A lysine on a loop of UPF0298 protein SPy_0397/M5005_Spy0329, from Streptococcus pyogenes serotype M1, is held by both chains of our starting antibody Fv. Around it the target presents two neighbouring tyrosines and many more basic side chains.

Target: MFQKQERIGLVVYLYYNRDARKLSKFGDLYYHSKRSRYLIIYINKNDLDTKLEEMRRLKCVKDIRPSAFDDIDRQFVGNLHRDETNNHQKG

Starting design: VH: QITLKESGPTLVKPTQTLTLTCTVSGFSLSDYEVNWIRQPPGKALEWLGVIFDSDDKRYNAAFMSRLTITKDNSKNQVVLTMNNMDPVDTATYYCARAGEDGFLGGFDYWGQGTLVTVSS VL: DIQMTQSPSSLSASVGDRVTITCKASQDIDDDVAWYQQKPGKAPKLLIYDASRRHTGVPDRFSGSGYGTDFTFTISSLQPEDIATYFCQQGDYLPLTFGQGTKLEIK

Modelled complex:
Amino acid sequence: MFQKQERIGLVVYLYYNRDARKLSKFGDLYYHSKRSRYLIIYINKNDLDTKLEEMRRLKCVKDIRPSAFDDIDRQFVGNLHRDETNNHQKG
Amino acid sequence: QITLKESGPTLVKPTQTLTLTCTVSGFSLSDYEVNWIRQPPGKALEWLGVIFDSDDKRYNAAFMSRLTITKDNSKNQVVLTMNNMDPVDTATYYCARAGEDGFLGGFDYWGQGTLVTVSS
Amino acid sequence: DIQMTQSPSSLSASVGDRVTITCKASQDIDDDVAWYQQKPGKAPKLLIYDASRRHTGVPDRFSGSGYGTDFTFTISSLQPEDIATYFCQQGDYLPLTFGQGTKLEIK
């Protein structure tokens, strides 16, 4: 029985899309909205405070917010590709 | 042709407020960020802060309590205001554009610099 | 704050010599290093960005390398017009910080 590793999703807003490459060392890049200049990354919950402090010191990071999806979403991403539930799309 | 030019030179007395204007040409302040950097005589360059194309600002924490950067896109001007000046603030002050297209990570165009002297 | 330590603080070399200047960051900054040339009374001029990329119009004799904490700037064949002070800069973490400079003279 493996122990479930708790993950948390973060929305990382950037000043410039070109700087997205600087964020890959902090977690798993799930999505990059080039139009709205943000990344969604998933990180281990154990690392959250340390990584938030470091990311906020980056020049390229405008803001960081929790993702609307909780720490389970990563395991179900493939199942969501057909999802049409409109209440999930409310921002 | 891309240019930046700082106002001055300026002499201020201790405790007074410094105001410097950077006038830019050849690019739009709605598309590019402008940074302020200073160089005390014989010393390393020291980053003060940035105003982004979005009007967001980030400051060096060492100066944050007395530093304000603003801009007017229609006048092509970026303004540095620094309160409570002290003789240690004597330096050449530069405005500089960040080259941001692609993966450019440096200041690609600088003003000529302006000397600010803080003296009784 | 990230400290950028340059070595040497000054050097003297002959025209045609290969010149190497190093810069060490106090923490890992990937490749986020720029190198500048500054002549007396003038603003810095960008030579190298992202550790190894030459800025537009910069002669091929100028190059850079490095990743992480250790960075190198090289002039492959020194020219008389290369008399200047050279600075590294990290552009990744706030506050942005500069090396103390290397003064280059030609003997």

Every structure and binding outcome here is computed, and none comes from measurement. Numbering runs sequentially along each chain, following no antibody scheme. Binder residues are always marked heavy or light; all others, like that lysine, K59, are the target's. Each variant is made from, and compared with, the best design so far: the reference.

## Variant 1

Heavy D53 forms a salt bridge with R37, while heavy E100 only grazes Y16. With heavy D53I and heavy E100F, is binding tighter, looser or the same?

Prediction: About the same, so the reference stands. Both new side chains rest against Q89, and the phenylalanine also meets Y16 and R37. New packing may offset the lost charge pair.

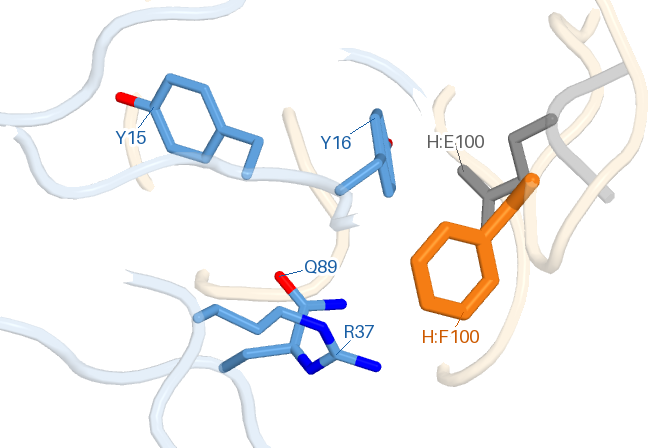
Heavy E100F, old side chain gray and new orange, with target Y15, Y16, R37 and Q89 in blue. These views use one predicted model apiece and draw its polar contacts as dashes; some don't hold up in repeat predictions, and the text doesn't count them.

## Variant 2

Light D31 pairs with R21; light L94 lies against K59 and shares a backbone hydrogen bond with R57. What is the verdict on light D31E with light L94Y?

Prediction: Unfavorable, with far weaker binding. No reliable pose emerges, so contacts cannot tell us which edit is responsible.

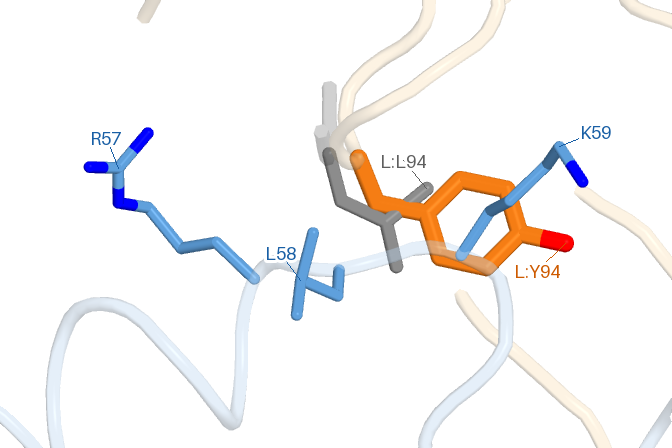
Light L94Y with target R57, L58 and K59.

## Variant 3

Heavy E33 holds Y16 and K59, heavy R58 hydrogen-bonds to the backbone of R56 and V61, and heavy D101 brushes R18. What follows from heavy E33A, heavy R58I and heavy D101E?

Prediction: Greatly reduced binding. Again the pose is uncertain. Removing two polar anchors is a plausible cause, though no edit is isolated.

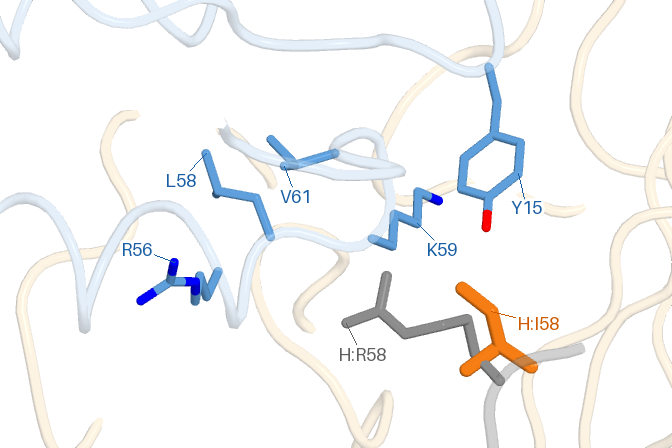
Heavy R58I with target Y15, R56, K59 and V61.

## Variant 4

Heavy S54 and heavy L104 skim Y15 and R18 respectively, and heavy G99 has no consistent partner. How do heavy S54M, heavy G99Y and heavy L104E affect affinity?

Prediction: Affinity falls sharply. The new glutamate pairs with R21 and K22 but sits near acidic D19, while the other two add little. Heavy E33 and heavy F52 lose contacts with K59, which, with that repulsion, may outweigh the gains.

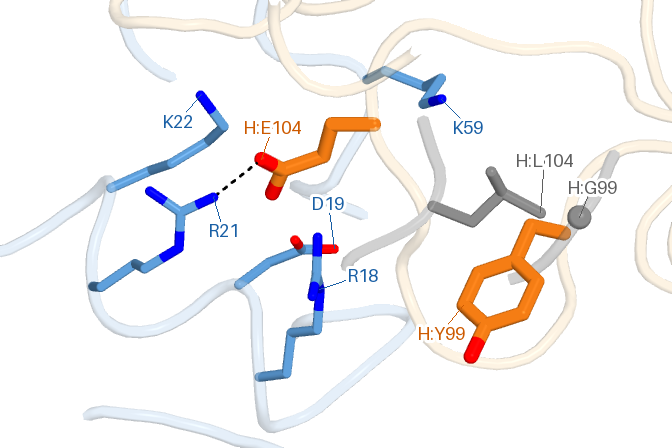
Heavy L104E and heavy G99Y with target R18, D19, R21, K22 and K59.

## Variant 5

Heavy R58 reaches the backbone of R56 and V61, and heavy F103 leans on R18. Heavy R58K with heavy F103G: keep, cut or indifferent?

Prediction: Keep; binding improves slightly, and this becomes the reference. The lysine retains the V61 bond and lies against Y15, while the glycine makes only glancing contacts. Lysine's flexible stem may suit the tyrosine ring, but either edit could be responsible.

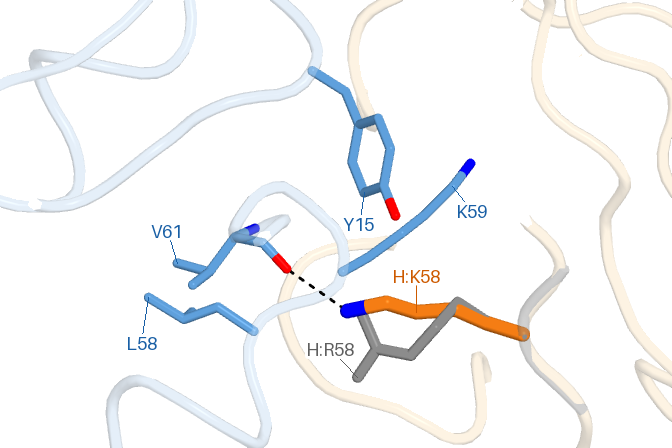
Heavy R58K with target Y15, L58, K59 and V61.

## Variant 6

Heavy S54 scarcely reaches Y15 and K62; light L94 engages R57 and K59. How would you describe the impact of heavy S54D with light L94V?

Prediction: Negligible, most likely. The aspartate meets Y15 and pairs with K62, and valine preserves leucine's contacts. Light D32 loses K22, perhaps cancelling the gain.

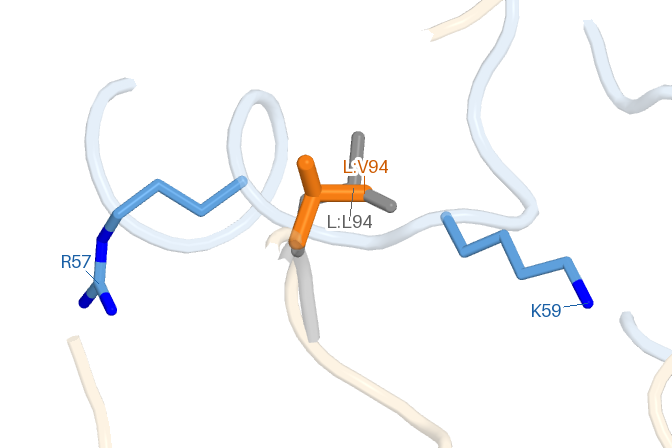
Light L94V with target R57 and K59.

## Variant 7

Heavy E33 hydrogen-bonds to Y16 and pairs with K59, while light D30 pairs with K25. Do heavy E33A and light D30E make binding tighter, looser or the same?

Prediction: Far looser. Light E30 bridges both K22 and K25, but alanine hardly reaches Y16 and offers K59 no charge. The missing heavy-chain carboxylate is the likelier cause.

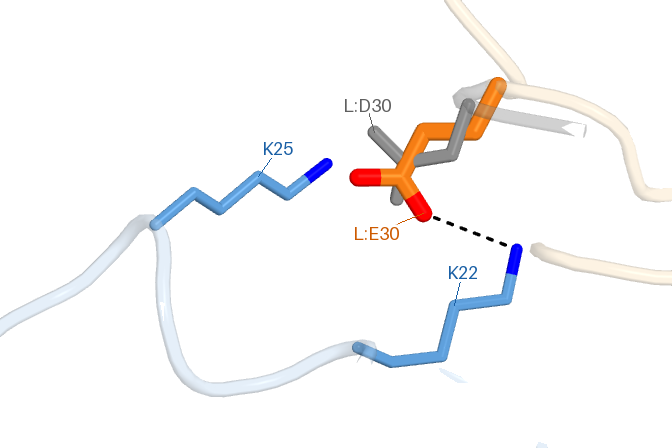
Light D30E with target K22 and K25.

## Variant 8

Heavy F52 nestles among Y15, Y16 and K59; heavy G103 grazes Y16, R18 and D19; light L94 holds R57 and K59. What is the verdict on heavy F52Y, heavy G103W and light L94Y?

Prediction: Unfavorable, with much weaker binding. All three aromatic residues contact K59, but the pose shifts, losing the R57 backbone bond and the salt bridge from heavy E33 to K59. Crowding around that lysine seems likely.

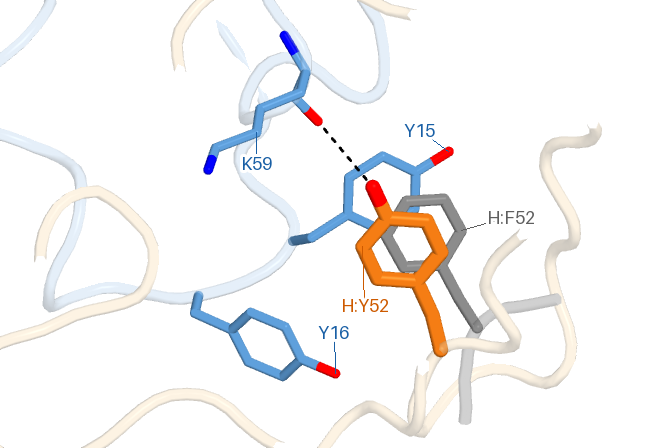
Heavy F52Y with target Y15, Y16 and K59.

## Variant 9

Heavy K58 touches Y15 and bonds to the V61 backbone; heavy D101 rests on R18. What is the consequence of heavy K58I with heavy D101V?

Prediction: Reduced binding. Isoleucine keeps Y15 but has no side-chain donor for V61, and valine hardly reaches R18. Either loss could matter.

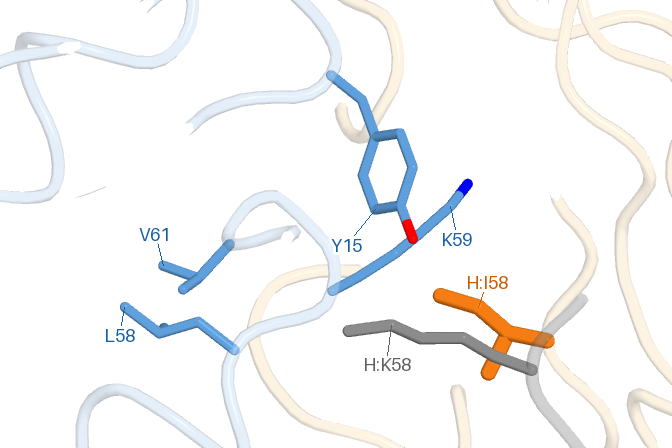
Heavy K58I with target Y15, L58, K59 and V61.

## Variant 10

Heavy E100 has no stable contact, and heavy D101 sits against R18. What do heavy E100G and heavy D101E do to affinity?

Prediction: Affinity rises slightly, and both edits enter the reference. Heavy E101 hydrogen-bonds to the side chain and backbone of N17 and pairs with R37. Its extra methylene probably supplies reach, perhaps helped by the flexible glycine.

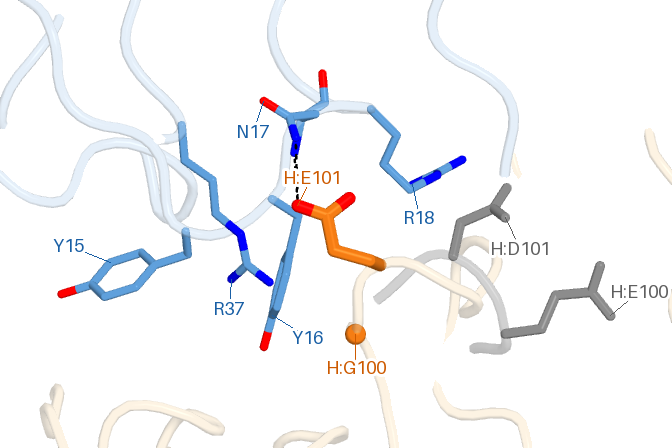
Heavy D101E and heavy E100G with target Y16, N17, R18 and R37.

## Variant 11

Heavy K58 holds Y15 and V61, heavy G100 brushes Y16, and heavy E101 grips N17 and R37. Would you keep or cut heavy K58R, heavy G100E and heavy E101D, or be indifferent?

Prediction: Cut; binding worsens. Both acids turn to R18, abandoning the N17 and R37 contacts, and arginine trades Y15 for the R56 backbone. These reversions support the earlier gains without separating their causes.

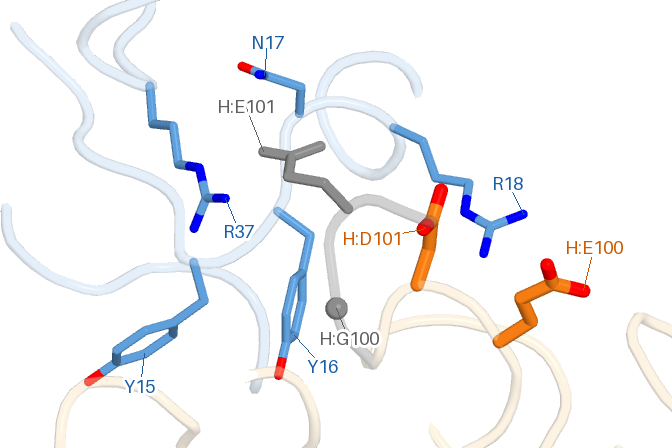
Heavy E101D and heavy G100E with target Y16, N17, R18 and R37.

## Variant 12

Light D30 and light D32 form salt bridges with K25 and K22 respectively. What impact do light D30R and light D32Q have?

Prediction: Negligible, most likely. Glutamine hydrogen-bonds to K22, and arginine sits near the like charges of R21 and K22. Light D28 takes over K25, which may cushion the change.

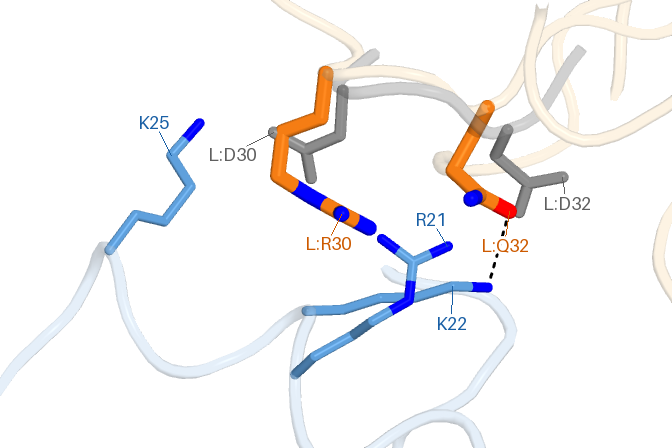
Light D30R and light D32Q with target R21, K22 and K25.

## Variant 13

Heavy E33 and heavy F52 share Y16 and K59, the ring also touching Y15, while heavy E101 holds N17 and R37. With heavy E33D, heavy F52Y and heavy E101D, is binding tighter, looser or the same?

Prediction: Slightly looser. The shorter acids keep their polar bonds but lose packing. Tyrosine exchanges Y16 for the K59 backbone, and heavy K58 releases Y15 and V61, suggesting a less snug fit.

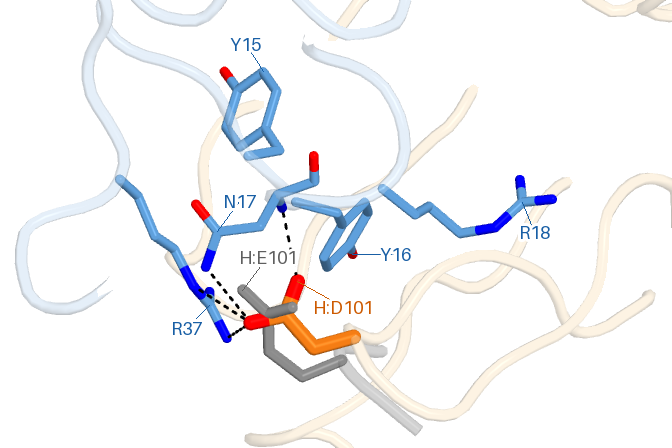
Heavy E101D with target Y16, N17, R18 and R37.

## Variant 14

Heavy L104 just reaches R18, and light D30 pairs with K25. What is the verdict on heavy L104P with light D30S?

Prediction: Indifferent, with no real change. Proline still skims R18, and serine gives up the K25 salt bridge, which therefore looks dispensable.

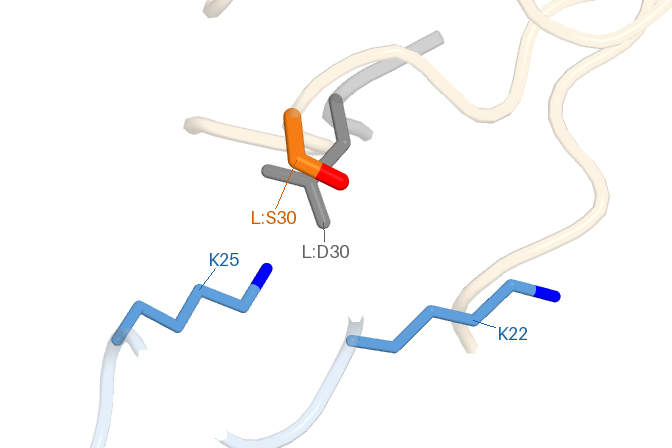
Light D30S with target K22 and K25.

## Variant 15

Heavy S54 grazes Y15 and K62, light D92 pairs with K22 and bonds to the K59 backbone, and light L94 engages R57 and K59. What follows from heavy S54D, light D92L and light L94V?

Prediction: Enhanced binding, and all three enter the reference. Aspartate gains Y15 packing and a K62 salt bridge, leucine settles against K22 and L58, and both light-chain backbone bonds survive. The other two edits change little on an earlier reference in variant 6, so leucine's nonpolar contact is the likeliest contributor.

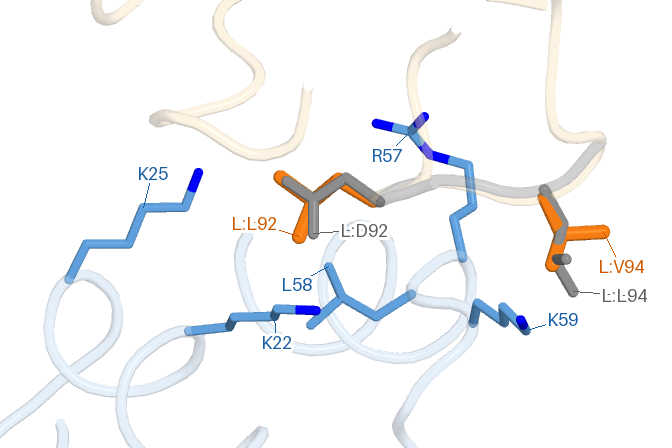
Light D92L and light L94V with target K22, R57, L58 and K59.

## Variant 16

Heavy D53 touches Y16 and pairs with R37; light D30 pairs with K25. How does affinity respond to heavy D53P and light D30S?

Prediction: No discernible effect. Proline keeps Y16, but both salt bridges go. Heavy E101 still serves R37 and light D28 picks up K25, probably compensating.

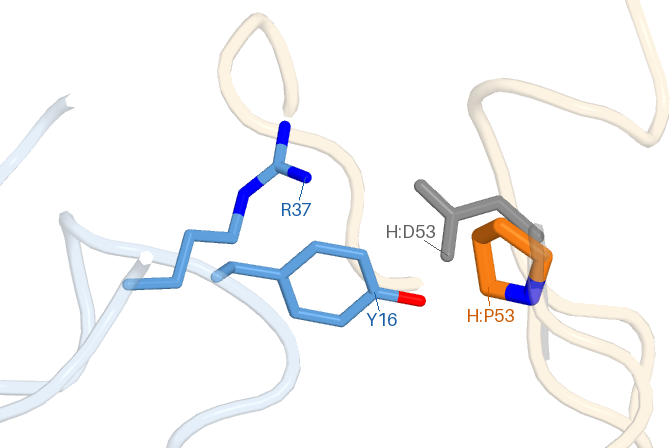
Heavy D53P with target Y16 and R37.

## Variant 17

Heavy G99 brushes Y16, and the backbone of heavy G103 bonds to R18. Heavy G99F with heavy G103Q: keep, cut or indifferent?

Prediction: Indifferent; binding is flat. Both positions keep the same contacts, so the added side chains apparently find little to hold.

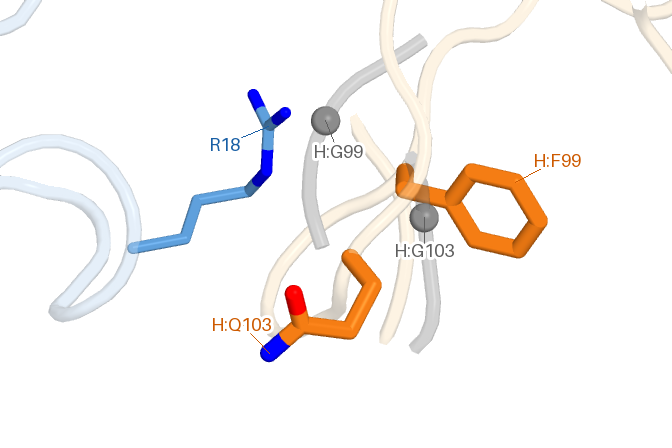
Heavy G103Q and heavy G99F with target R18.

## What the target wants

The best design is variant 15, predicted to bind far better than the start. It carries heavy-chain edits S54D, R58K, E100G, D101E and F103G, and light-chain edits D92L and L94V.

Final design: VH: QITLKESGPTLVKPTQTLTLTCTVSGFSLSDYEVNWIRQPPGKALEWLGVIFDDDDKKYNAAFMSRLTITKDNSKNQVVLTMNNMDPVDTATYYCARAGGEGGLGGFDYWGQGTLVTVSS VL: DIQMTQSPSSLSASVGDRVTITCKASQDIDDDVAWYQQKPGKAPKLLIYDASRRHTGVPDRFSGSGYGTDFTFTISSLQPEDIATYFCQQGLYVPLTFGQGTKLEIK

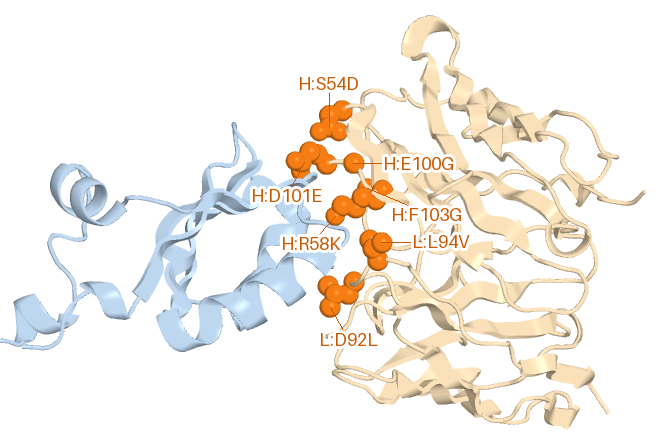
The final complex, target pale blue and binder pale orange, with side chains that differ from the start as orange spheres.

Because edits come in groups, these preferences are inferences. The predictions favor a close fit around Y15, Y16 and K59: an acid, preferably glutamate, at heavy 33, phenylalanine at heavy 52, and lysine at heavy 58 to touch Y15 while bonding to the target backbone. Glutamate at heavy 101 suits N17 and R37, and aspartate at heavy 54 can reach K62.

On the light chain, they favor leucine at light 92 beside target L58, and valine or leucine at light 94, with both backbone bonds intact. Light Y93 and light L96 also line the interface but remain untested. The salt bridges from heavy 53, light 30 and light 32 appear replaceable.

The predictions argue against removing the acid at heavy 33, losing the donor at heavy 58, placing an acid near D19, or crowding K59 with added aromatics. Basic as this site is, they reward a good fit around that lysine more than extra negative charge.